# Nanobody mutations against a Bacillales phage tail assembly protein

The target is a phage tail assembly protein from Bacillales.

Target sequence: MSRENTAVTTVEEPVYKLSRPFSFDGTEYTELSLDLDALTGEDMMSCERQLNATTNDVVYVKELSKLYLALVAAKAAKVPVEVIKKLPAKDFSKITMRVQNFLLA

Starting nanobody, numbered sequentially rather than by an antibody scheme: QVQLVETGGGLVQPGGSLRLSCTASGFPVSSGFMNWVRQAPGKGLEWLSGIQGRIDYPSYADSVKGRFTISRDNAKNTLYLQMNSLQPDDTAVYFCARLVMIVEDDEGEIQIYWGQGTQVTVSS

Structure prediction before any mutation:
Amino acid sequence: MSRENTAVTTVEEPVYKLSRPFSFDGTEYTELSLDLDALTGEDMMSCERQLNATTNDVVYVKELSKLYLALVAAKAAKVPVEVIKKLPAKDFSKITMRVQNFLLA
Amino acid sequence: QVQLVETGGGLVQPGGSLRLSCTASGFPVSSGFMNWVRQAPGKGLEWLSGIQGRIDYPSYADSVKGRFTISRDNAKNTLYLQMNSLQPDDTAVYFCARLVMIVEDDEGEIQIYWGQGTQVTVSS
Repeated sequence: MSRENTAVTTVEEPVYKLSRPFSFDGTEYTELSLDLDALTGEDMMSCERQLNATTNDVVYVKELSKLYLALVAAKAAKVPVEVIKKLPAKDFSKITMRVQNFLLA
Repeated sequence: QVQLVETGGGLVQPGGSLRLSCTASGFPVSSGFMNWVRQAPGKGLEWLSGIQGRIDYPSYADSVKGRFTISRDNAKNTLYLQMNSLQPDDTAVYFCARLVMIVEDDEGEIQIYWGQGTQVTVSS
């Protein structure tokens, strides 16, 4: 049995199905397409600029920041970060965990 | 076995430069979130810089931005920290650290793998 079957986390489908339909600003979402592999360096710089502009607190390791993870998720899903921030806590936790896993992989 | 070994520390005069190396074994340095962290005498840990494996994008603490540069050489499986304009308050033990998320049943846990550290002393 090769290491690929156990050591490498299976490639997640980019689609995350929400635990229930979610409406924001007139748009109903049943899923989010987290196309993390399509993110560019410019996307990452944009997320970092938004993080820095949003908080006065020093963020030492941004990859551990829930706000940063939400910003990256929003960029990947092409939605406003407010959509991510207002999701049910269960969905927010799972989505930010997928982003964090991607960044830490 | 994951192993990280830091080298390149030493004594340097203020304003000088050093390049630290962190040789990785048990995983490719292009995989995972690689970081430099330091601990000055009697102080806590201070994160300095990190570089993501998937998106080759470095980040820096404000205290070192513009003076330090993180990079890696995938062929040598080695992470680097180029340190310029060193000052006495940069004196510390410098650690390489790998942060990995262990995911099981949609739950994640962060594991941190540390090297043994290398001493950098900035003194005239």

Every structure and binding outcome here comes from computation, not experiment.

## 1. V100->I and G108->M

In the binder's CDR3, V100 grazes target L104 and G108 grazes target M97. On this prediction, the pair would bind more weakly than the starting design, our first reference. The mutant has no reliable pose, so contacts cannot explain why.

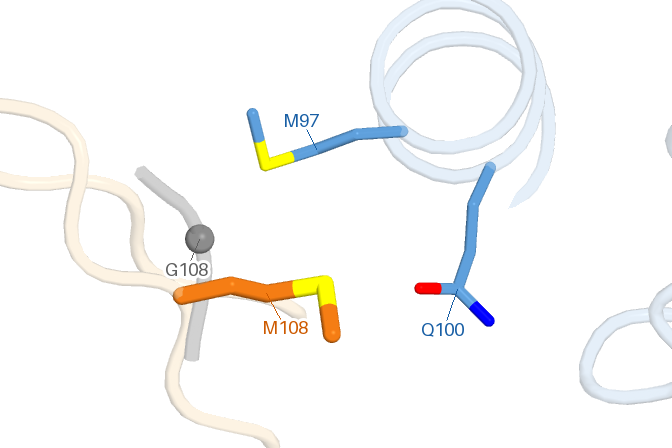
G108->M near target M97 and Q100, with the old residue gray, the new orange and the target blue. The close-ups each come from a single predicted structure, whose polar contacts are dashed; the discussion ignores those that don't recur across predictions.

## 2. F33->L and V100->T

Binder F33, in CDR1, lies against target V61, E63 and L104, with a backbone hydrogen bond to L104, which binder V100 also skims. The modeled complex suggests much tighter binding, making this the reference.

L33 keeps the packing against target E63 and L104, T100 stays peripheral, and binder R54 stops resting on target A105. Leucine may fit more comfortably, but no added contact explains the gain.

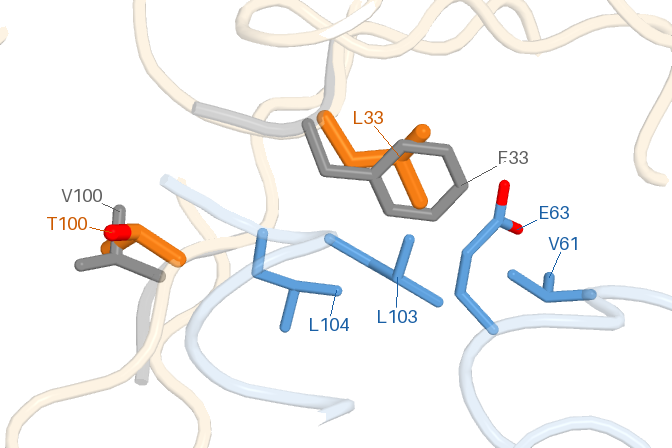
F33->L and V100->T with target V61, E63, L103 and L104.

## 3. S30->N, Q52->H, P58->A and E109->I

Of these binder residues, only Q52 in CDR2 has a steady contact, hydrogen-bonding to target E63. Predicted binding improves, and all four mutations carry forward.

H52 keeps that bond and adds target L103, while binder R54 gains packing and a backbone bond with target A105. A ring that both bonds and packs plausibly helps, though its effect is not isolated.

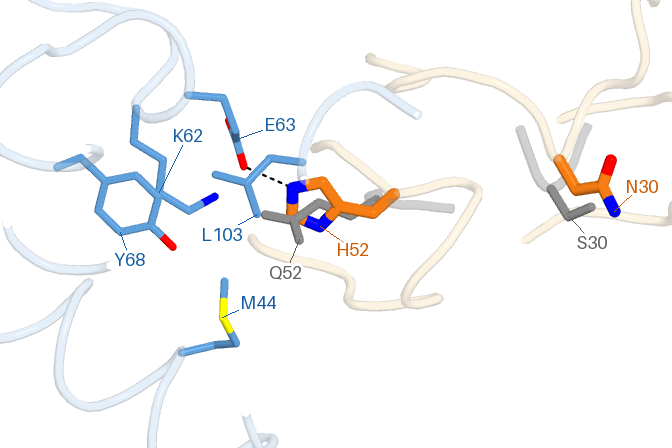
Q52->H and S30->N, with target K62, E63 and L103.

## 4. H52->T and M101->Q

Binder H52 meets target E63 and L103, while M101 in CDR3 spans target M97, Q100, N101 and L104. The mutations compromise predicted affinity and are dropped.

T52 hardly reaches its partners. Q101 hydrogen-bonds to target Q100 and the N101 backbone but leaves M97, so the new bonds apparently do not repay the lost packing.

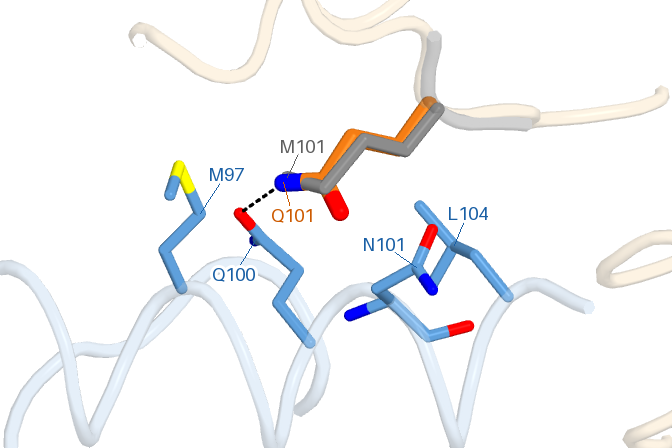
M101->Q among target M97, Q100, N101 and L104.

## 5. Y57->M, S59->Y, V103->Y and I110->Y

In CDR2, Y57 covers target M44 and M45 and bonds to E48, while S59 bonds to target K62. In CDR3, V103 meets target N101, and I110 meets target L64 and Q100. The computed verdict is strongly unfavorable.

The hydrogen bonds to E48 and K62 vanish, and contact with N101 and Q100 fades. That probably outweighs Y59's new bond to target E63.

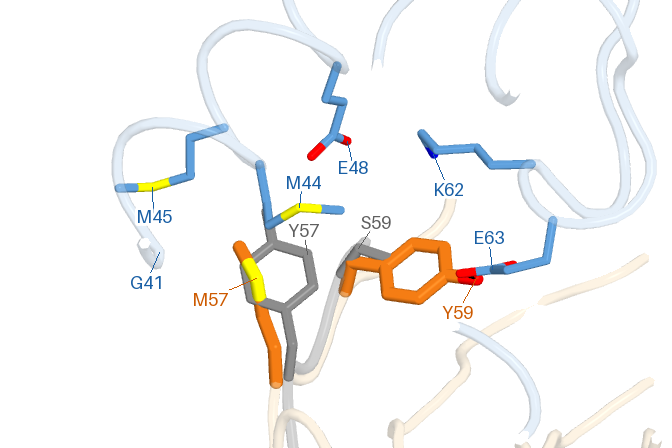
Y57->M and S59->Y with target M44, M45, E48, K62 and E63.

## 6. L33->M, G53->H, L99->F and M101->D

Binder L33 touches target E63 and L104, G53 skims target A105, L99 meets target L64, and M101 lies along the target's M97 to L104 stretch. Scored against the reference, predicted binding is far worse.

No dependable pose emerges. Putting a charge on that partly hydrophobic helix is one possible cause.

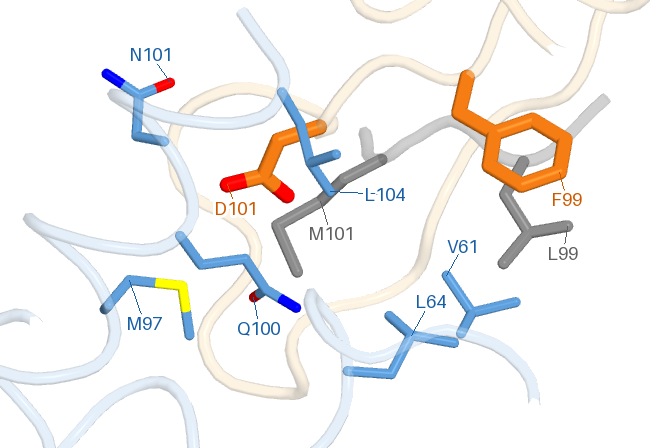
M101->D and L99->F near target L64, M97, Q100, N101 and L104.

## 7. L33->K and R54->L

Binder L33 sits against target E63 and L104. R54 in CDR2 forms a salt bridge with target D37, lies against F102 and bonds to the A105 backbone. This pair is predicted to make binding much weaker.

K33 gains a salt bridge to E63 but leaves L104, and L54 retains only glancing contacts. The new charge pair seems insufficient compensation.

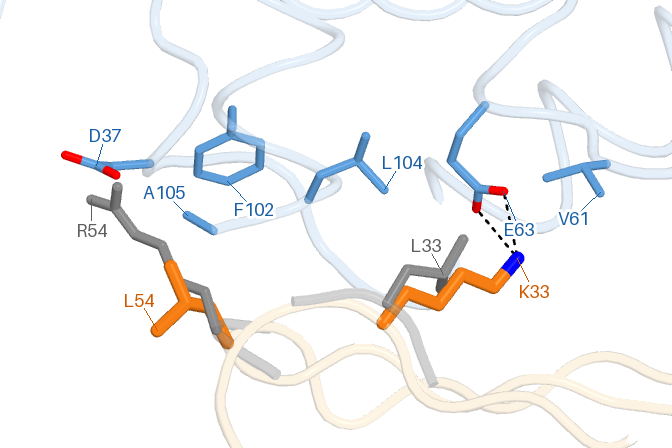
R54->L and L33->K with target D37, E63, F102, L104 and A105.

## 8. D105->G and E107->I

In CDR3, D105 has no stable partner and E107 just brushes target M97. The model suggests essentially unchanged binding, so the reference stays. Both replacements merely skim M97, probably too lightly to matter.

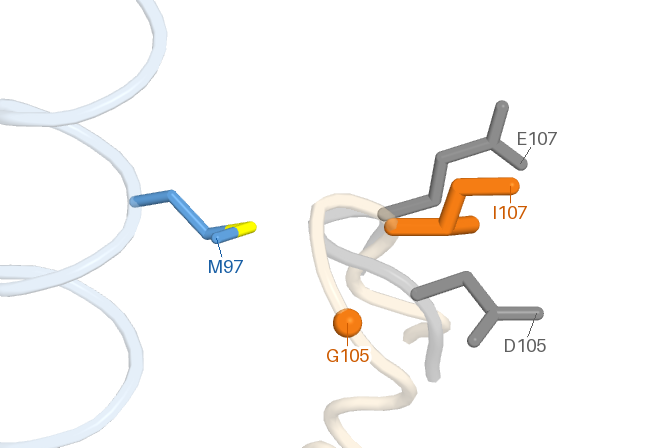
E107->I and D105->G near target M97.

## 9. L33->F, H52->S, T100->E and V103->E

Binder L33 and H52 share target E63, T100 grazes target L104, and V103 rests on target N101. Modeled binding deteriorates sharply.

The mutant cannot be placed with confidence. Since the starting design accommodates F33, the shortened residue 52 or the added negative charges are likelier causes.

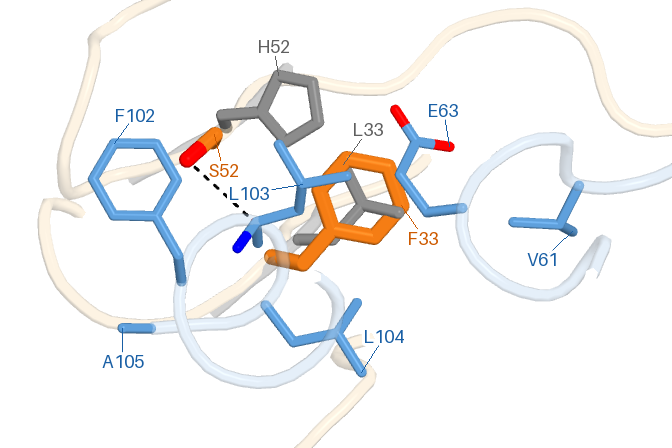
L33->F and H52->S near target V61, E63, L103 and L104.

## 10. G32->Y and G108->A

G32 in CDR1 makes a backbone hydrogen bond with target A105, and binder G108 skims target M97. These mutations severely compromise expected affinity.

There is no trustworthy pose to inspect, but tyrosine might crowd the close backbone approach that glycine permits.

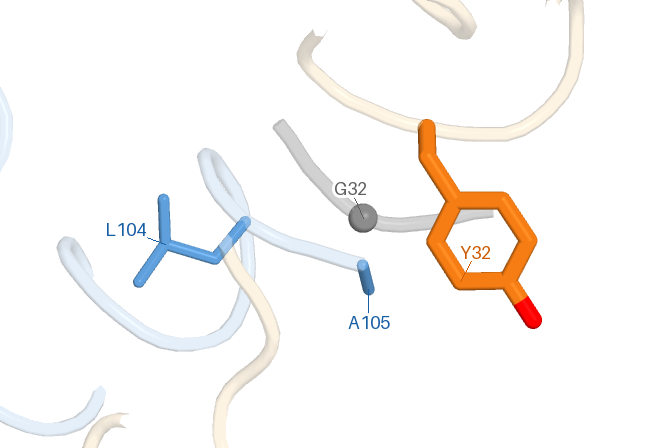
G32->Y beside target L104 and A105.

## 11. D106->W and G108->W

Both CDR3 residues lightly touch target M97, and D106 also brushes target K94. The predicted effect is unfavorable.

W106 finds no steady partner. W108 settles against target M97 and N101 while binder V103 loses N101, suggesting that the added bulk displaces an existing contact.

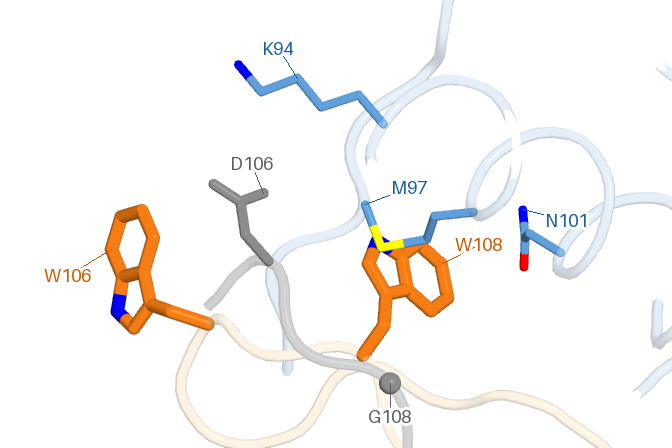
G108->W and D106->W with target K94, M97 and N101.

## 12. N35->I and R54->Y

N35 in CDR1 grazes target V61, and binder R54 engages target D37, F102 and A105. Computed binding is judged better, and this mutant becomes the reference.

Y54 replaces the D37 salt bridge with a hydrogen bond and keeps the other contacts, while binder Y57 adds packing against target E48. A ring with a polar tip may suit the mixed F102 and D37 surface. I35 remains marginal, though it could contribute.

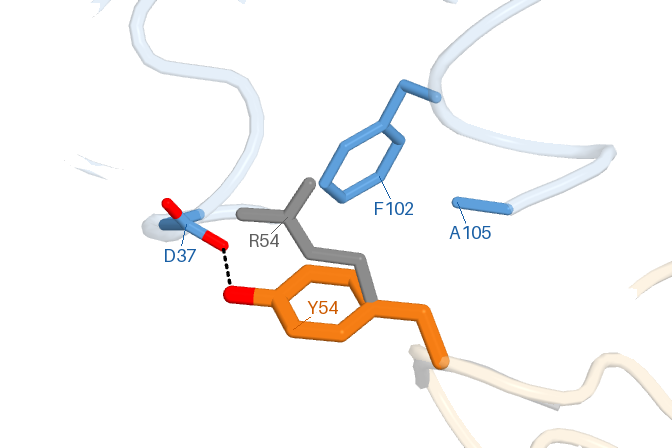
R54->Y with target D37, F102 and A105, the old binder overlaid on the new pose.

## 13. I35->F, H52->Q, Y54->H and I55->T

Binder I35 skims target V61, H52 meets target E63 and L103, Y54 bonds to target D37 and A105, and I55 touches target F102. On this prediction, the set would weaken binding.

F35 makes fuller contact with V61, and T55 keeps F102. However, Q52 loses L103, and H54 trades both bonds for one to the F102 backbone. These CDR2 losses probably dominate.

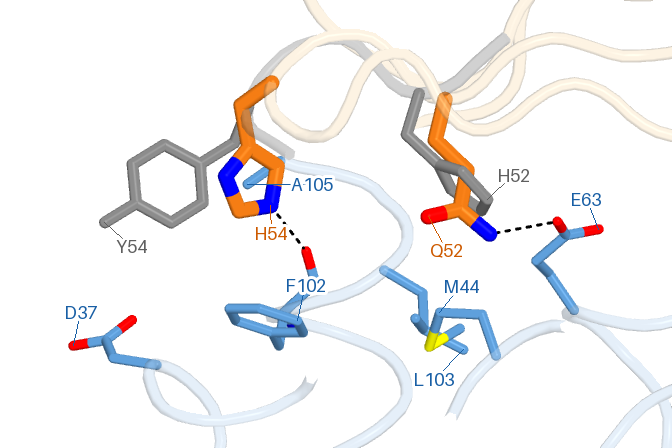
Y54->H and H52->Q with target D37, E63, F102, L103 and A105.

## 14. Y57->N and I109->Y

Binder Y57 lies against target M44 and hydrogen-bonds to E48, whereas binder I109 has no lasting contact. The modeled complex suggests much looser binding.

N57 scarcely reaches E48, Y109 stays unengaged, and binder Y54 loses target D37 and F102. The large ring at 57 may help position the whole loop.

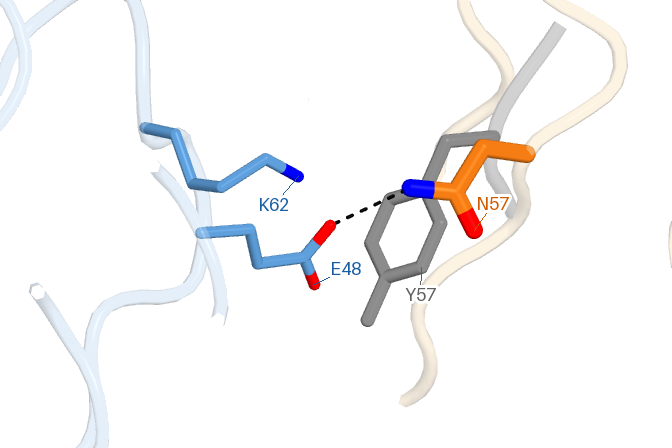
Y57->N with target E48 and K62, the old binder overlaid on the new pose.

## 15. S31->N and Y54->A

S31 in CDR1 brushes target A105, while binder Y54 engages target D37, F102 and A105. Predicted binding deteriorates.

Both new residues only graze A105, and binder D106 loses the salt bridge it makes with target K94 in the reference. Alanine is presumably too short to replace tyrosine.

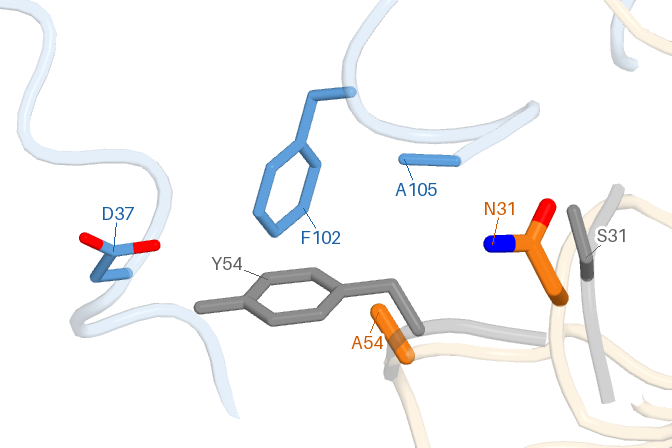
Y54->A and S31->N with target D37, F102 and A105.

## 16. V103->M and D106->I

Binder V103 contacts target M97 and N101, and D106 pairs with target K94. The mutations reduce computed affinity.

M103 keeps the same partners, but I106 only skims M97. The missing salt bridge is the simplest explanation.

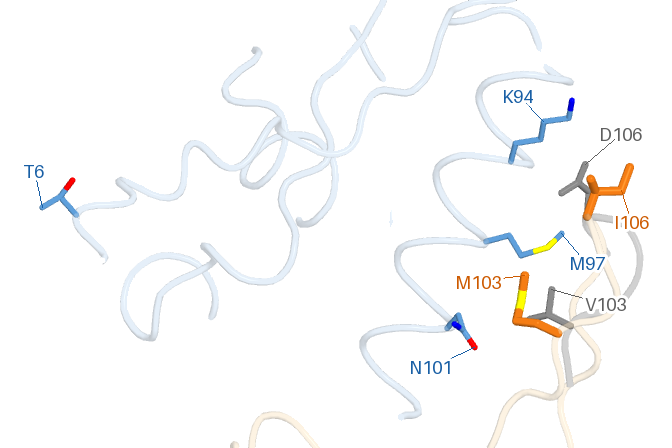
V103->M and D106->I with target K94, M97 and N101.

## 17. G32->A, I35->T, Y54->F and G108->S

Binder G32 and Y54 both bond to the backbone of target A105, and Y54 also bonds to target D37. Binder I35 and G108 graze target V61 and M97, respectively. The prediction is strongly unfavorable.

With no reliable pose, reasons are tentative: alanine may crowd A105, and phenylalanine lacks the hydroxyl for D37.

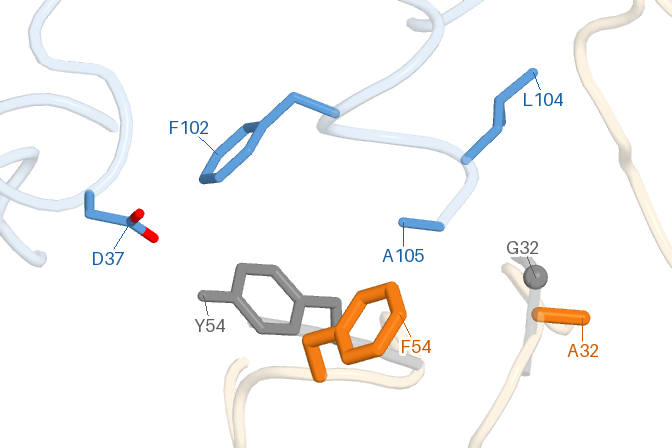
Y54->F and G32->A with target D37, F102 and A105, the mutant overlaid on the reference pose.

## What this target wants

The best design is mutant 12, predicted to bind far better than the start, with a confidently modeled interface. It carries S30->N, F33->L, N35->I, Q52->H, R54->Y, P58->A, V100->T and E109->I.

Final sequence: QVQLVETGGGLVQPGGSLRLSCTASGFPVNSGLMIWVRQAPGKGLEWLSGIHGYIDYASYADSVKGRFTISRDNAKNTLYLQMNSLQPDDTAVYFCARLTMIVEDDEGIIQIYWGQGTQVTVSS

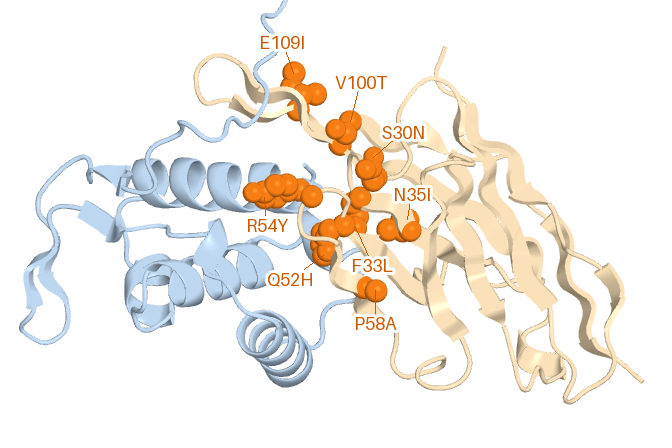
The final complex, with the target pale blue, the binder pale orange and the mutated side chains as orange spheres.

Every mutant combines changes, so single-position preferences are inferences. In the binder's CDR2, the predictions favor rings that both pack and hydrogen-bond: H52 for target E63 and L103, Y54 for target D37 and F102, and Y57 for target M44 and E48. Small, polar S59 serves target K62.

In CDR1, they favor glycine at 32 for the backbone bond to target A105, and leucine at 33 against target E63 and L104. In CDR3, they favor hydrophobic, nonaromatic L99, M101, V103 and I110 over target L64 and the M97 to L104 helix, plus an acidic residue at 106 for target K94.

The predictions argue against shrinking the CDR2 rings, enlarging binder G32 or G108, or putting charges into the binder's hydrophobic contact positions. A new hydrogen bond or salt bridge is not enough to improve modeled binding when established contacts are lost along the way.